Side-Chain Swaps in a Nanobody Against a SnoaL-like Protein

The target was a SnoaL-like domain-containing protein, with this sequence: MSDAIRQWMEKYITAWTTNKPEDIRALFTEDAVYATRPYDPDAWRGHEQIVERWLTAADEPDEWTFEWSPLGSDGDLHFVQGRTTYLGDRPSYENLWVVRLGPAGRATAFTEWFMERKA

The starting nanobody, numbered sequentially like the target, was: DVQLVESGGGLVQPGGSLRLSCAASESISNIYAMAWYRQGPGEQRELVAVINSGGGTKYADSVKGRFTISRDNAKNMVYLLMSNLRPEDTAVYYCNRNNWDPWGQGTQVTVSS

Structure prediction before any mutation:
């Protein structure tokens, strides 16, 4: 469903803004894998780990803006291009998010690729 | 296979300051979070400070207002500026990728009059 990834991305932005455990859990199936880089040996597995690791390193809502657009999909697998900009002289990033959606529109797997934008 | 080398520890009087450094063997700009941990004698390793890729920081309650973590992606360095040091800050300090094995040798900080 073409709207599934848009709805998931809206929920992600909500969780990124609120940093509430219930909003974070709503993005993922109970045994989902959250990787912060491709081939991540320290990927976060399951709701407990995902919530803990997210909150340990969370952004505050007034510190960032995010632009995104879908690149494509293959069945449940979705590819999203983005750009994250932080206030001040903090680094900016260009993103490729790889999201596998499962039951109830929750991700079973999520991998962030990010590349620092050089001036 | 990022290697992290801690330095900057030493003996300091209560109320003093130290800056710890963590040198990475490769670019840290694509590492989501970097952190400092510490382990006192006979204690478990505890998280002290974390800095994420966007520069956001969080601290253990015991060090808030006294310690500042920073990262310099261009130099592949992470720092911990420690001020108003107390005897209970005595520990080996480790730099790490958010509690990921393996751990370095750390750098000893001793706060004693």
């Amino acid at each position: 469903m073409s709207d599934a990834i848009r709805q998931w991305m809206e929920k992600y932005i909500t969780a990124w803004t609120t940093n509430k455990p219930e909003d974070i859990r709503a993005l993922f199936t109970e045994d989902a894998v959250y990787a912060t880089r491709p081939y991540d040996p320290d990927a976060w597995r399951g709701h407990e780990q995902i919530v803990e690791r997210w909150l340990t390193a969370a952004d505050e809502p007034d510190e960032w803006t995010f632009e995104w657009s879908p690149l494509g999909s293959d069945g449940d697998l979705h590819f999203v291009q983005g750009r994250t900009t932080y206030l001040g002289d903090r680094p900016s990033y260009e993103n490729l998010w790889v999201v596998r959606l499962g039951p109830a529109g929750r991700a079973t797997a999520f991998t962030e690729w990010f590349m620092e934008r050089k001036a | 296979d990022v290697q992290l080398v801690e330095s900057g520890g030493g003996l300091v009087q209560p109320g003093g300051s130290l800056r710890l450094s963590c040198a990475a063997s490769e670019s840290i700009s694509n590492i989501y979070a970097m952190a400092w941990y510490r382990q006192g004698p006979g204690e478990q390793r505890e998280l002290v400070a974390v800095i994420n890729s966007g520069g956001g920081t969080k601290y253990a309650d015991s060090v808030k207002g006294r310690f500042t973590i920073s990262r310099d992606n261009a130099k592949n360095m992470v720092y911990l500026l420690m001020s108003n040091l107390r005897p209970e800050d005595t520990a080996v300090y480790y730099c790490n990728r958010n509690n990921w094995d393996p751990w370095g040798q750390g750098t000893q900080v001793t706060v004693s009059s």

All structures and binding effects described here were predicted by computation, and none were measured.

The first trial combined I31L, A33P and G56F, and predicted binding was sharply reduced. The original residues had only grazed the target, at F114, A57 and R90 respectively, and the variant could not be placed reliably. Proline restricts a backbone and phenylalanine needs far more room than glycine, but no single swap could be blamed.

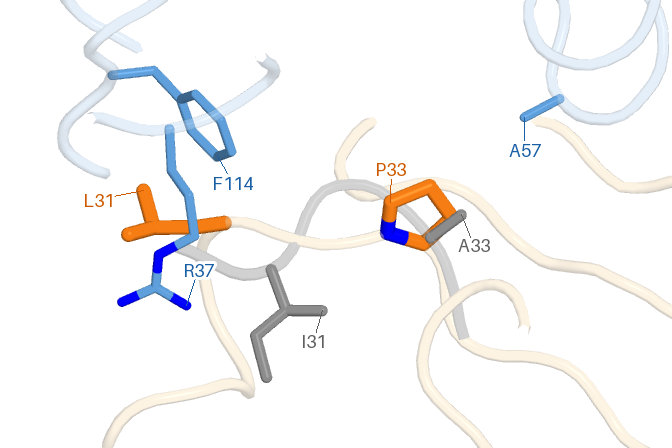
I31L and A33P, overlaid on the earlier pose near target R37, A57 and F114, with old side chains gray, new ones orange and target residues blue. These views use one predicted model apiece and draw its polar contacts as dashes; the description keeps to bonds found in a majority of the models.

With G55D, G56K and R97N together, computed binding went far down. Both CDR2 glycines had lain lightly against target R90, while binder R97 in CDR3 sat near the like charge of target R37. Removing that repulsion might sound helpful, but this combination gave no trustworthy complex in which to check it.

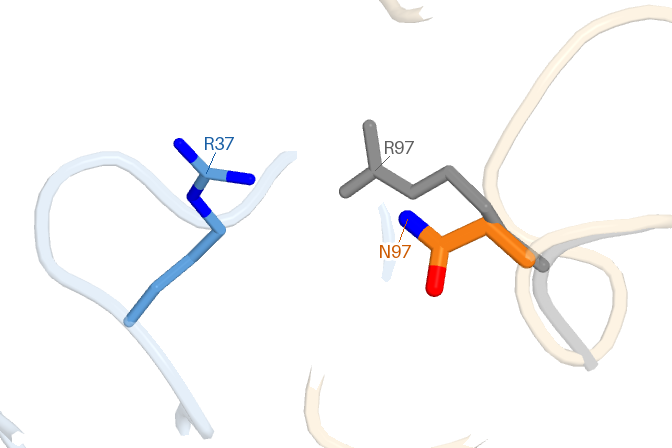
R97N, overlaid on the earlier pose beside target R37.

The next trial brought S29G, K58T and R97Q, and a large drop in predicted binding. Binder S29 had rested against target E116, and binder K58 had touched target A58 and formed a salt bridge with E60. Threonine cannot supply that charge, though with the variant's position uncertain, the cause remained open.

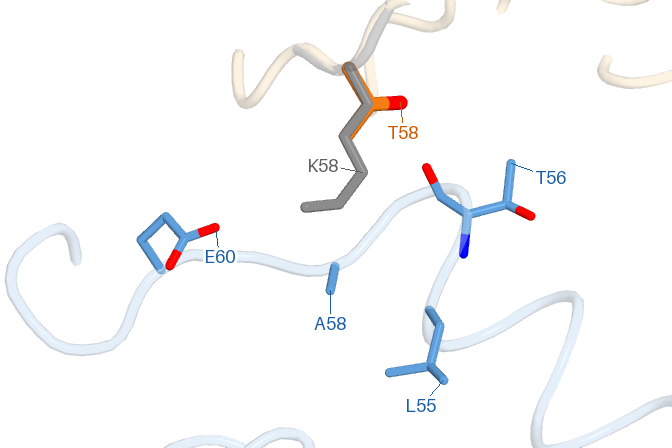
K58T, overlaid on the earlier pose near target L55, T56, A58 and E60.

N98L, alone in CDR3, greatly improved predicted binding. The asparagine had skimmed target D42, R53 and T56, and the leucine skimmed R53, T56 and A57. Elsewhere, binder E26 gained a salt bridge with target R37, and binder V50 lost its packing against T56. A nonpolar side chain may suit the carbon-rich parts of this helix, although such light contacts hardly explained so large a gain. This design became the current lead.

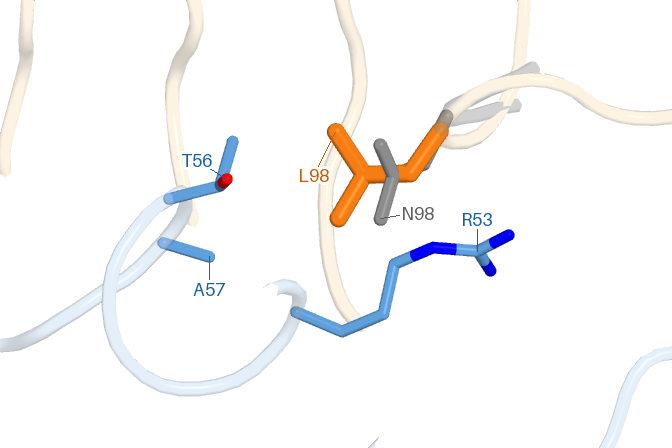
N98L beside target R53, T56 and A57.

When G55R was tried on it, computed binding went down steeply. Where glycine had just brushed target R90, arginine lay against R90 and P91, hydrogen-bonded to Y93 and formed a salt bridge with E116. But binder S29 lost its packing against that same E116, and binder N52 its packing against A57. The new contacts may have come at the expense of better ones, or the loop may have needed glycine's flexibility.

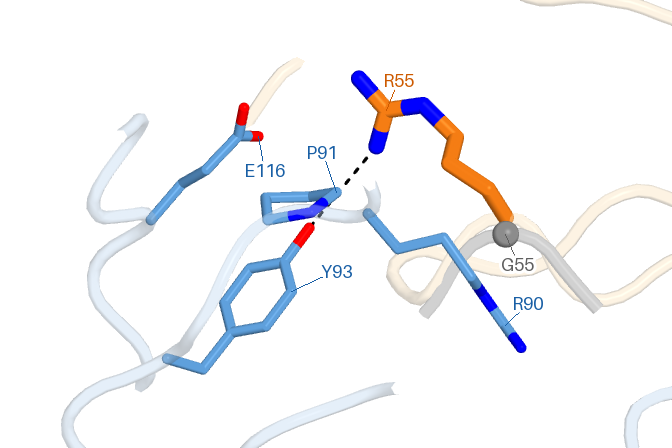
G55R with target R90, P91, Y93 and E116.

Next door, G54T also reduced predicted binding by a wide margin. Glycine had lightly touched target Y86, R90, P91 and Y93; threonine hydrogen-bonded to Y86 and R90 and pressed against both tyrosines. Other contacts appeared too, but the S29 and N52 packing was lost again, along with the bridge from binder E26 to target R37. Making room for a side chain here probably shifted the nanobody.

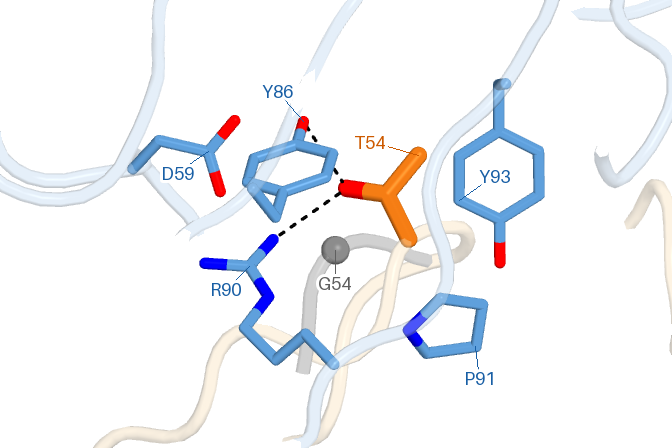
G54T among target D59, Y86, R90, P91 and Y93.

A trial of E26D, Y32I and L98I sent computed binding far down and yielded no dependable complex. Binder Y32 in CDR1 had nestled against target T36, W44 and A57, and isoleucine lacks its broad ring. Aspartate shortened the side chain that had reached target R37, and isoleucine at 98 moved the branch closer to the backbone. Any of these could have mattered.

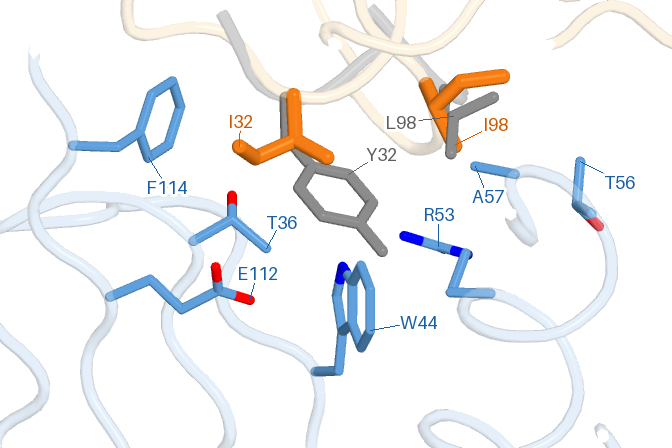
Y32I and L98I, overlaid on the earlier pose near target T36, W44, R53, T56 and A57.

S53R in CDR2 improved predicted binding. Serine had lain against target Y93 and hydrogen-bonded to it through the backbone. Arginine kept those contacts, added packing against F114 and reached E112 for a salt bridge, while binder N52 gained a hydrogen bond to the backbone of target A58. A long chain with a positive tip seemed well matched to aromatic rings with an acid beyond them. The current lead now carried N98L and S53R.

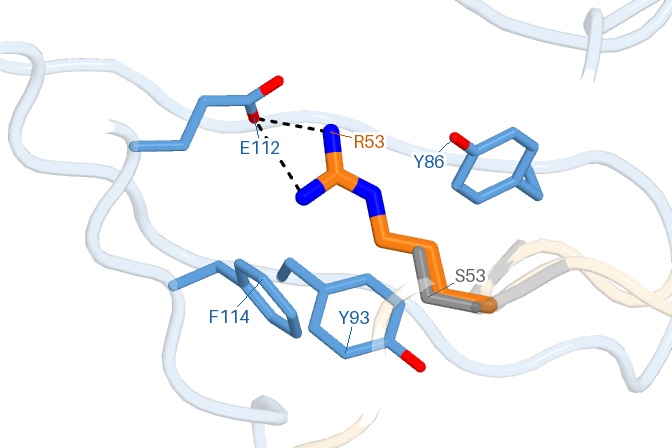
S53R with target Y86, Y93, E112 and F114.

After S29Q in CDR1, computed binding went down. The serine had sat against target E116 and hydrogen-bonded to it, whereas glutamine only grazed F114, E116 and K118. Binder N52 also lost its bond to A58. Glutamine can donate hydrogen bonds too, but was presumably too long for this one.

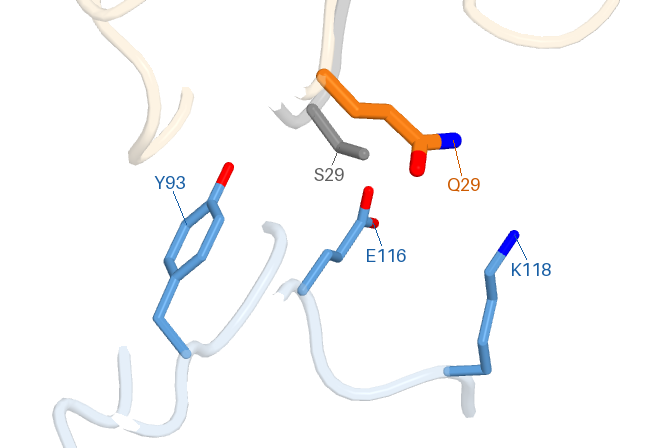
S29Q near target Y93, E116 and K118.

M34L, W100F and D101P were made together, and predicted binding improved. In the current lead, binder W100 had only skimmed target Q49 and R53; phenylalanine settled against D42, W44 and R53. Position 34 had no lasting target contact before or after, and position 101 stayed on the fringe of D42. Binder R97 gained packing against D42, while N52 lost its bond to A58. The smaller ring may have fitted better, or removing a negative charge near D42 may have helped. The trial could not separate these effects, and all three swaps joined the current lead.

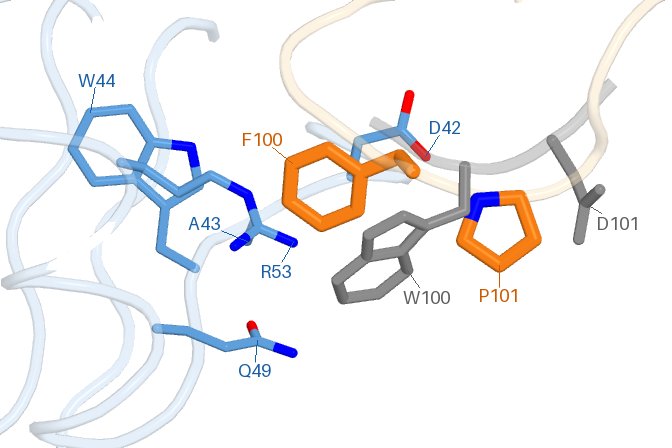
W100F and D101P near target D42, W44, Q49 and R53.

Predicted binding was heavily reduced by I31L, Y32S and F100Y together. Serine at 32 kept contact with target T36 but gave up W44 and A57. Tyrosine at 100 kept D42 but gave up W44 and R53, and binder L98 also lost its packing against R53. Position 31 remained peripheral. Thinner packing around target W44 was a plausible cause, though it could not be assigned to one swap.

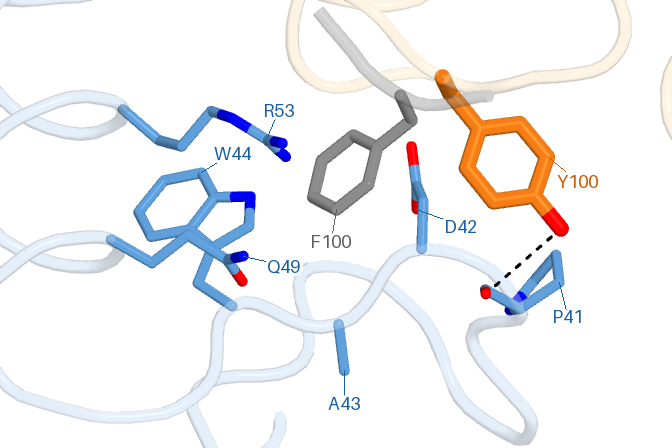
F100Y near target D42, W44, Q49 and R53.

With L98D, computed binding went down. By now the leucine lay against target R53 and T56, with a backbone hydrogen bond to R53. Aspartate kept the R53 contacts and added a salt bridge there, but lost T56 and brought its negative charge close to target D42. Binder R97 lost its own packing and salt bridge with D42. The new ion pair apparently could not repay those costs.

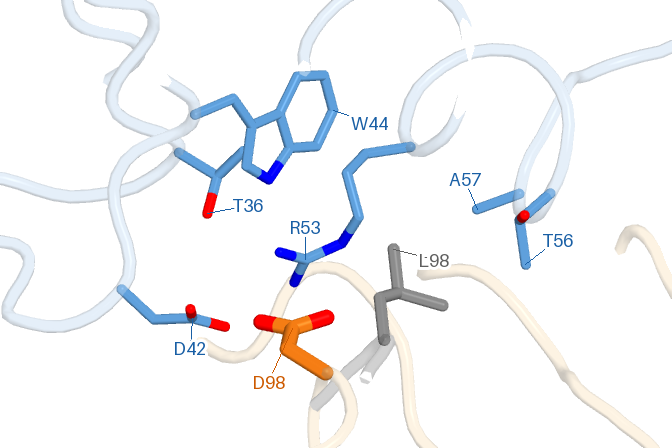
L98D among target D42, W44, R53, T56 and A57.

G56S left predicted binding essentially unchanged. Glycine had brushed target R90, and serine brushed A58, D59, E60, E63 and R90 without engaging any firmly. There seemed to be room for a small side chain but little to gain, and the current lead kept its glycine.

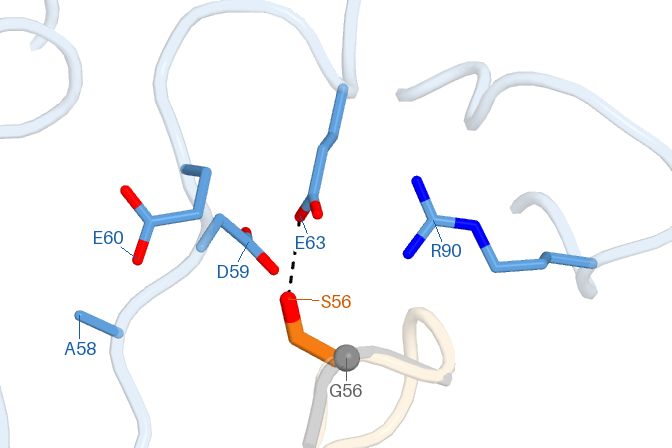
G56S near target A58, D59, E60, E63 and R90.

R97A reduced predicted binding. Although close to the positive target R37, the arginine had formed salt bridges with D40 and D42 and leaned against D42. Alanine made no persistent contact. Attraction to this acidic loop evidently outweighed the nearby repulsion.

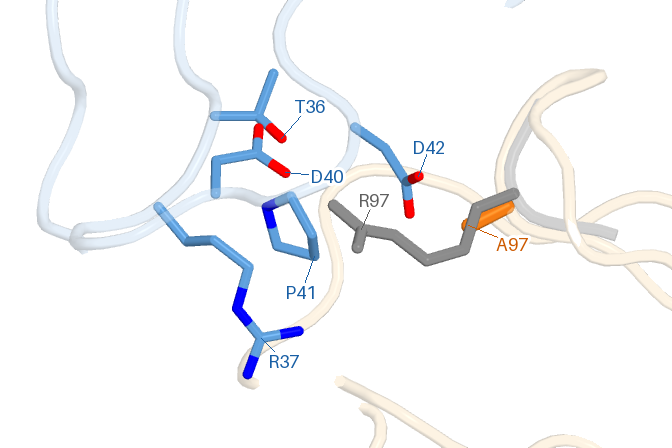
R97A beside target R37, D40, P41 and D42.

For Y32P, N52D and L98W together, computed binding went down a long way, and the variant had no credible placement. Proline removed the ring beside target W44, and tryptophan added bulk where leucine had met R53 and T56. Binder N52 had hydrogen-bonded to target D59 and the backbone of A57; aspartate would lose the amide donor and face a like charge. Each was a possible cause.

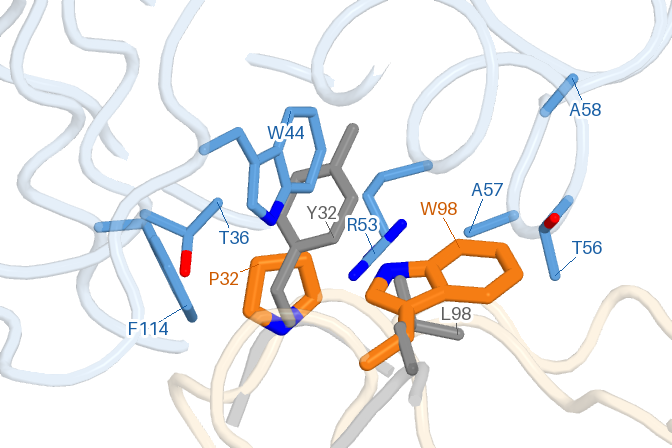
L98W and Y32P, overlaid on the earlier pose near target T36, W44, R53, T56 and A57.

S29M on its own greatly reduced predicted binding. No reliable complex emerged, but methionine lacks the hydroxyl that could bond to target E116. Taken with the glutamine result, this suggested a spot suited to a short hydrogen-bond donor.

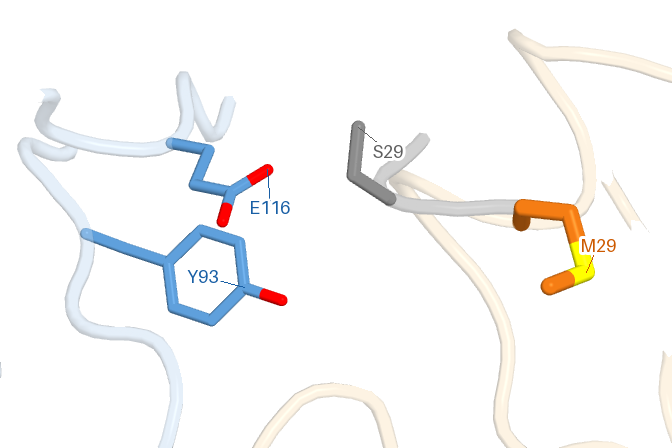
S29M, overlaid on the earlier pose near target Y93 and E116.

The trial of G54D produced a large fall in computed binding. The glycine's backbone had hydrogen-bonded to target R90, and although an acid might seem a natural partner for that arginine, the variant's placement was uncertain. As with threonine, the likely difficulty was fitting a side chain here at all.

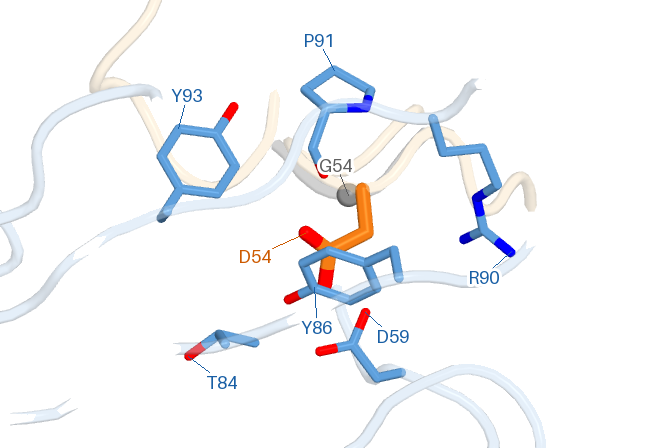
G54D, overlaid on the earlier pose near target D59, Y86, R90 and Y93.

With F100G, predicted binding was about unchanged. The ring's contacts with target D42, W44 and R53 vanished. Binder R97 lost its bridge to D40 and its packing against D42, and V50 its contact with T56, while binder N99 came to rest against D42. That gain may have compensated, but the contacts did not really explain the tolerance. The current lead kept F100, though the ring appeared dispensable.

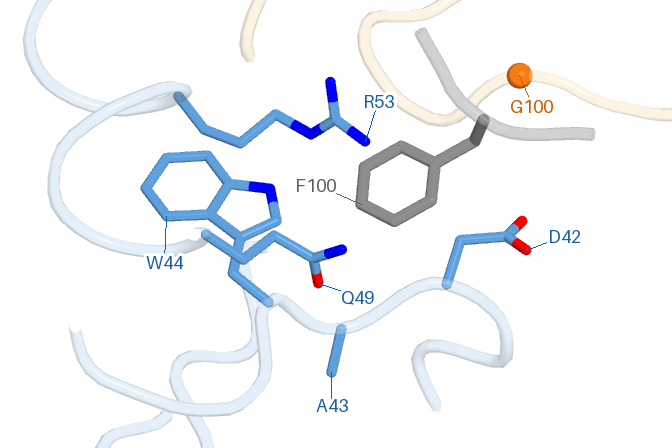
F100G near target D42, W44, Q49 and R53.

The best design overall carried M34L, S53R, N98L, W100F and D101P. Its predicted binding was greatly improved over the start, and its interface was modelled with confidence. Its sequence was: DVQLVESGGGLVQPGGSLRLSCAASESISNIYALAWYRQGPGEQRELVAVINRGGGTKYADSVKGRFTISRDNAKNMVYLLMSNLRPEDTAVYYCNRLNFPPWGQGTQVTVSS

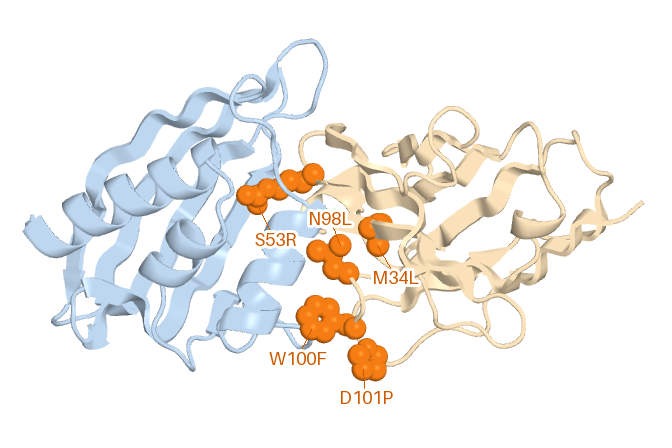
The whole final complex, with the target pale blue, the binder pale orange and side chains that differ from the start as orange spheres.

For this target, the predictions favored leucine at binder position 98, against target R53 and T56, over polar asparagine or charged aspartate. They favored arginine at binder 53, spanning target Y93 and F114 to reach E112, and arginine at 97, facing D40 and D42. Position 29 did best with a small serine beside target E116, and positions 54 and 55 with glycine beside R90.

Binder Y32 against target T36, W44 and A57, N52 bonding to A57 and D59, and E26 paired with R37 also carried the modelled interface, but were changed only alongside other swaps, so their individual worth was less certain. Position 56 tolerated serine, and position 100 tolerated losing its ring. The predictions argued against longer side chains at 29, added bulk at 54 or 55, an acid at 98 near target D42, and new contacts bought by giving up established ones.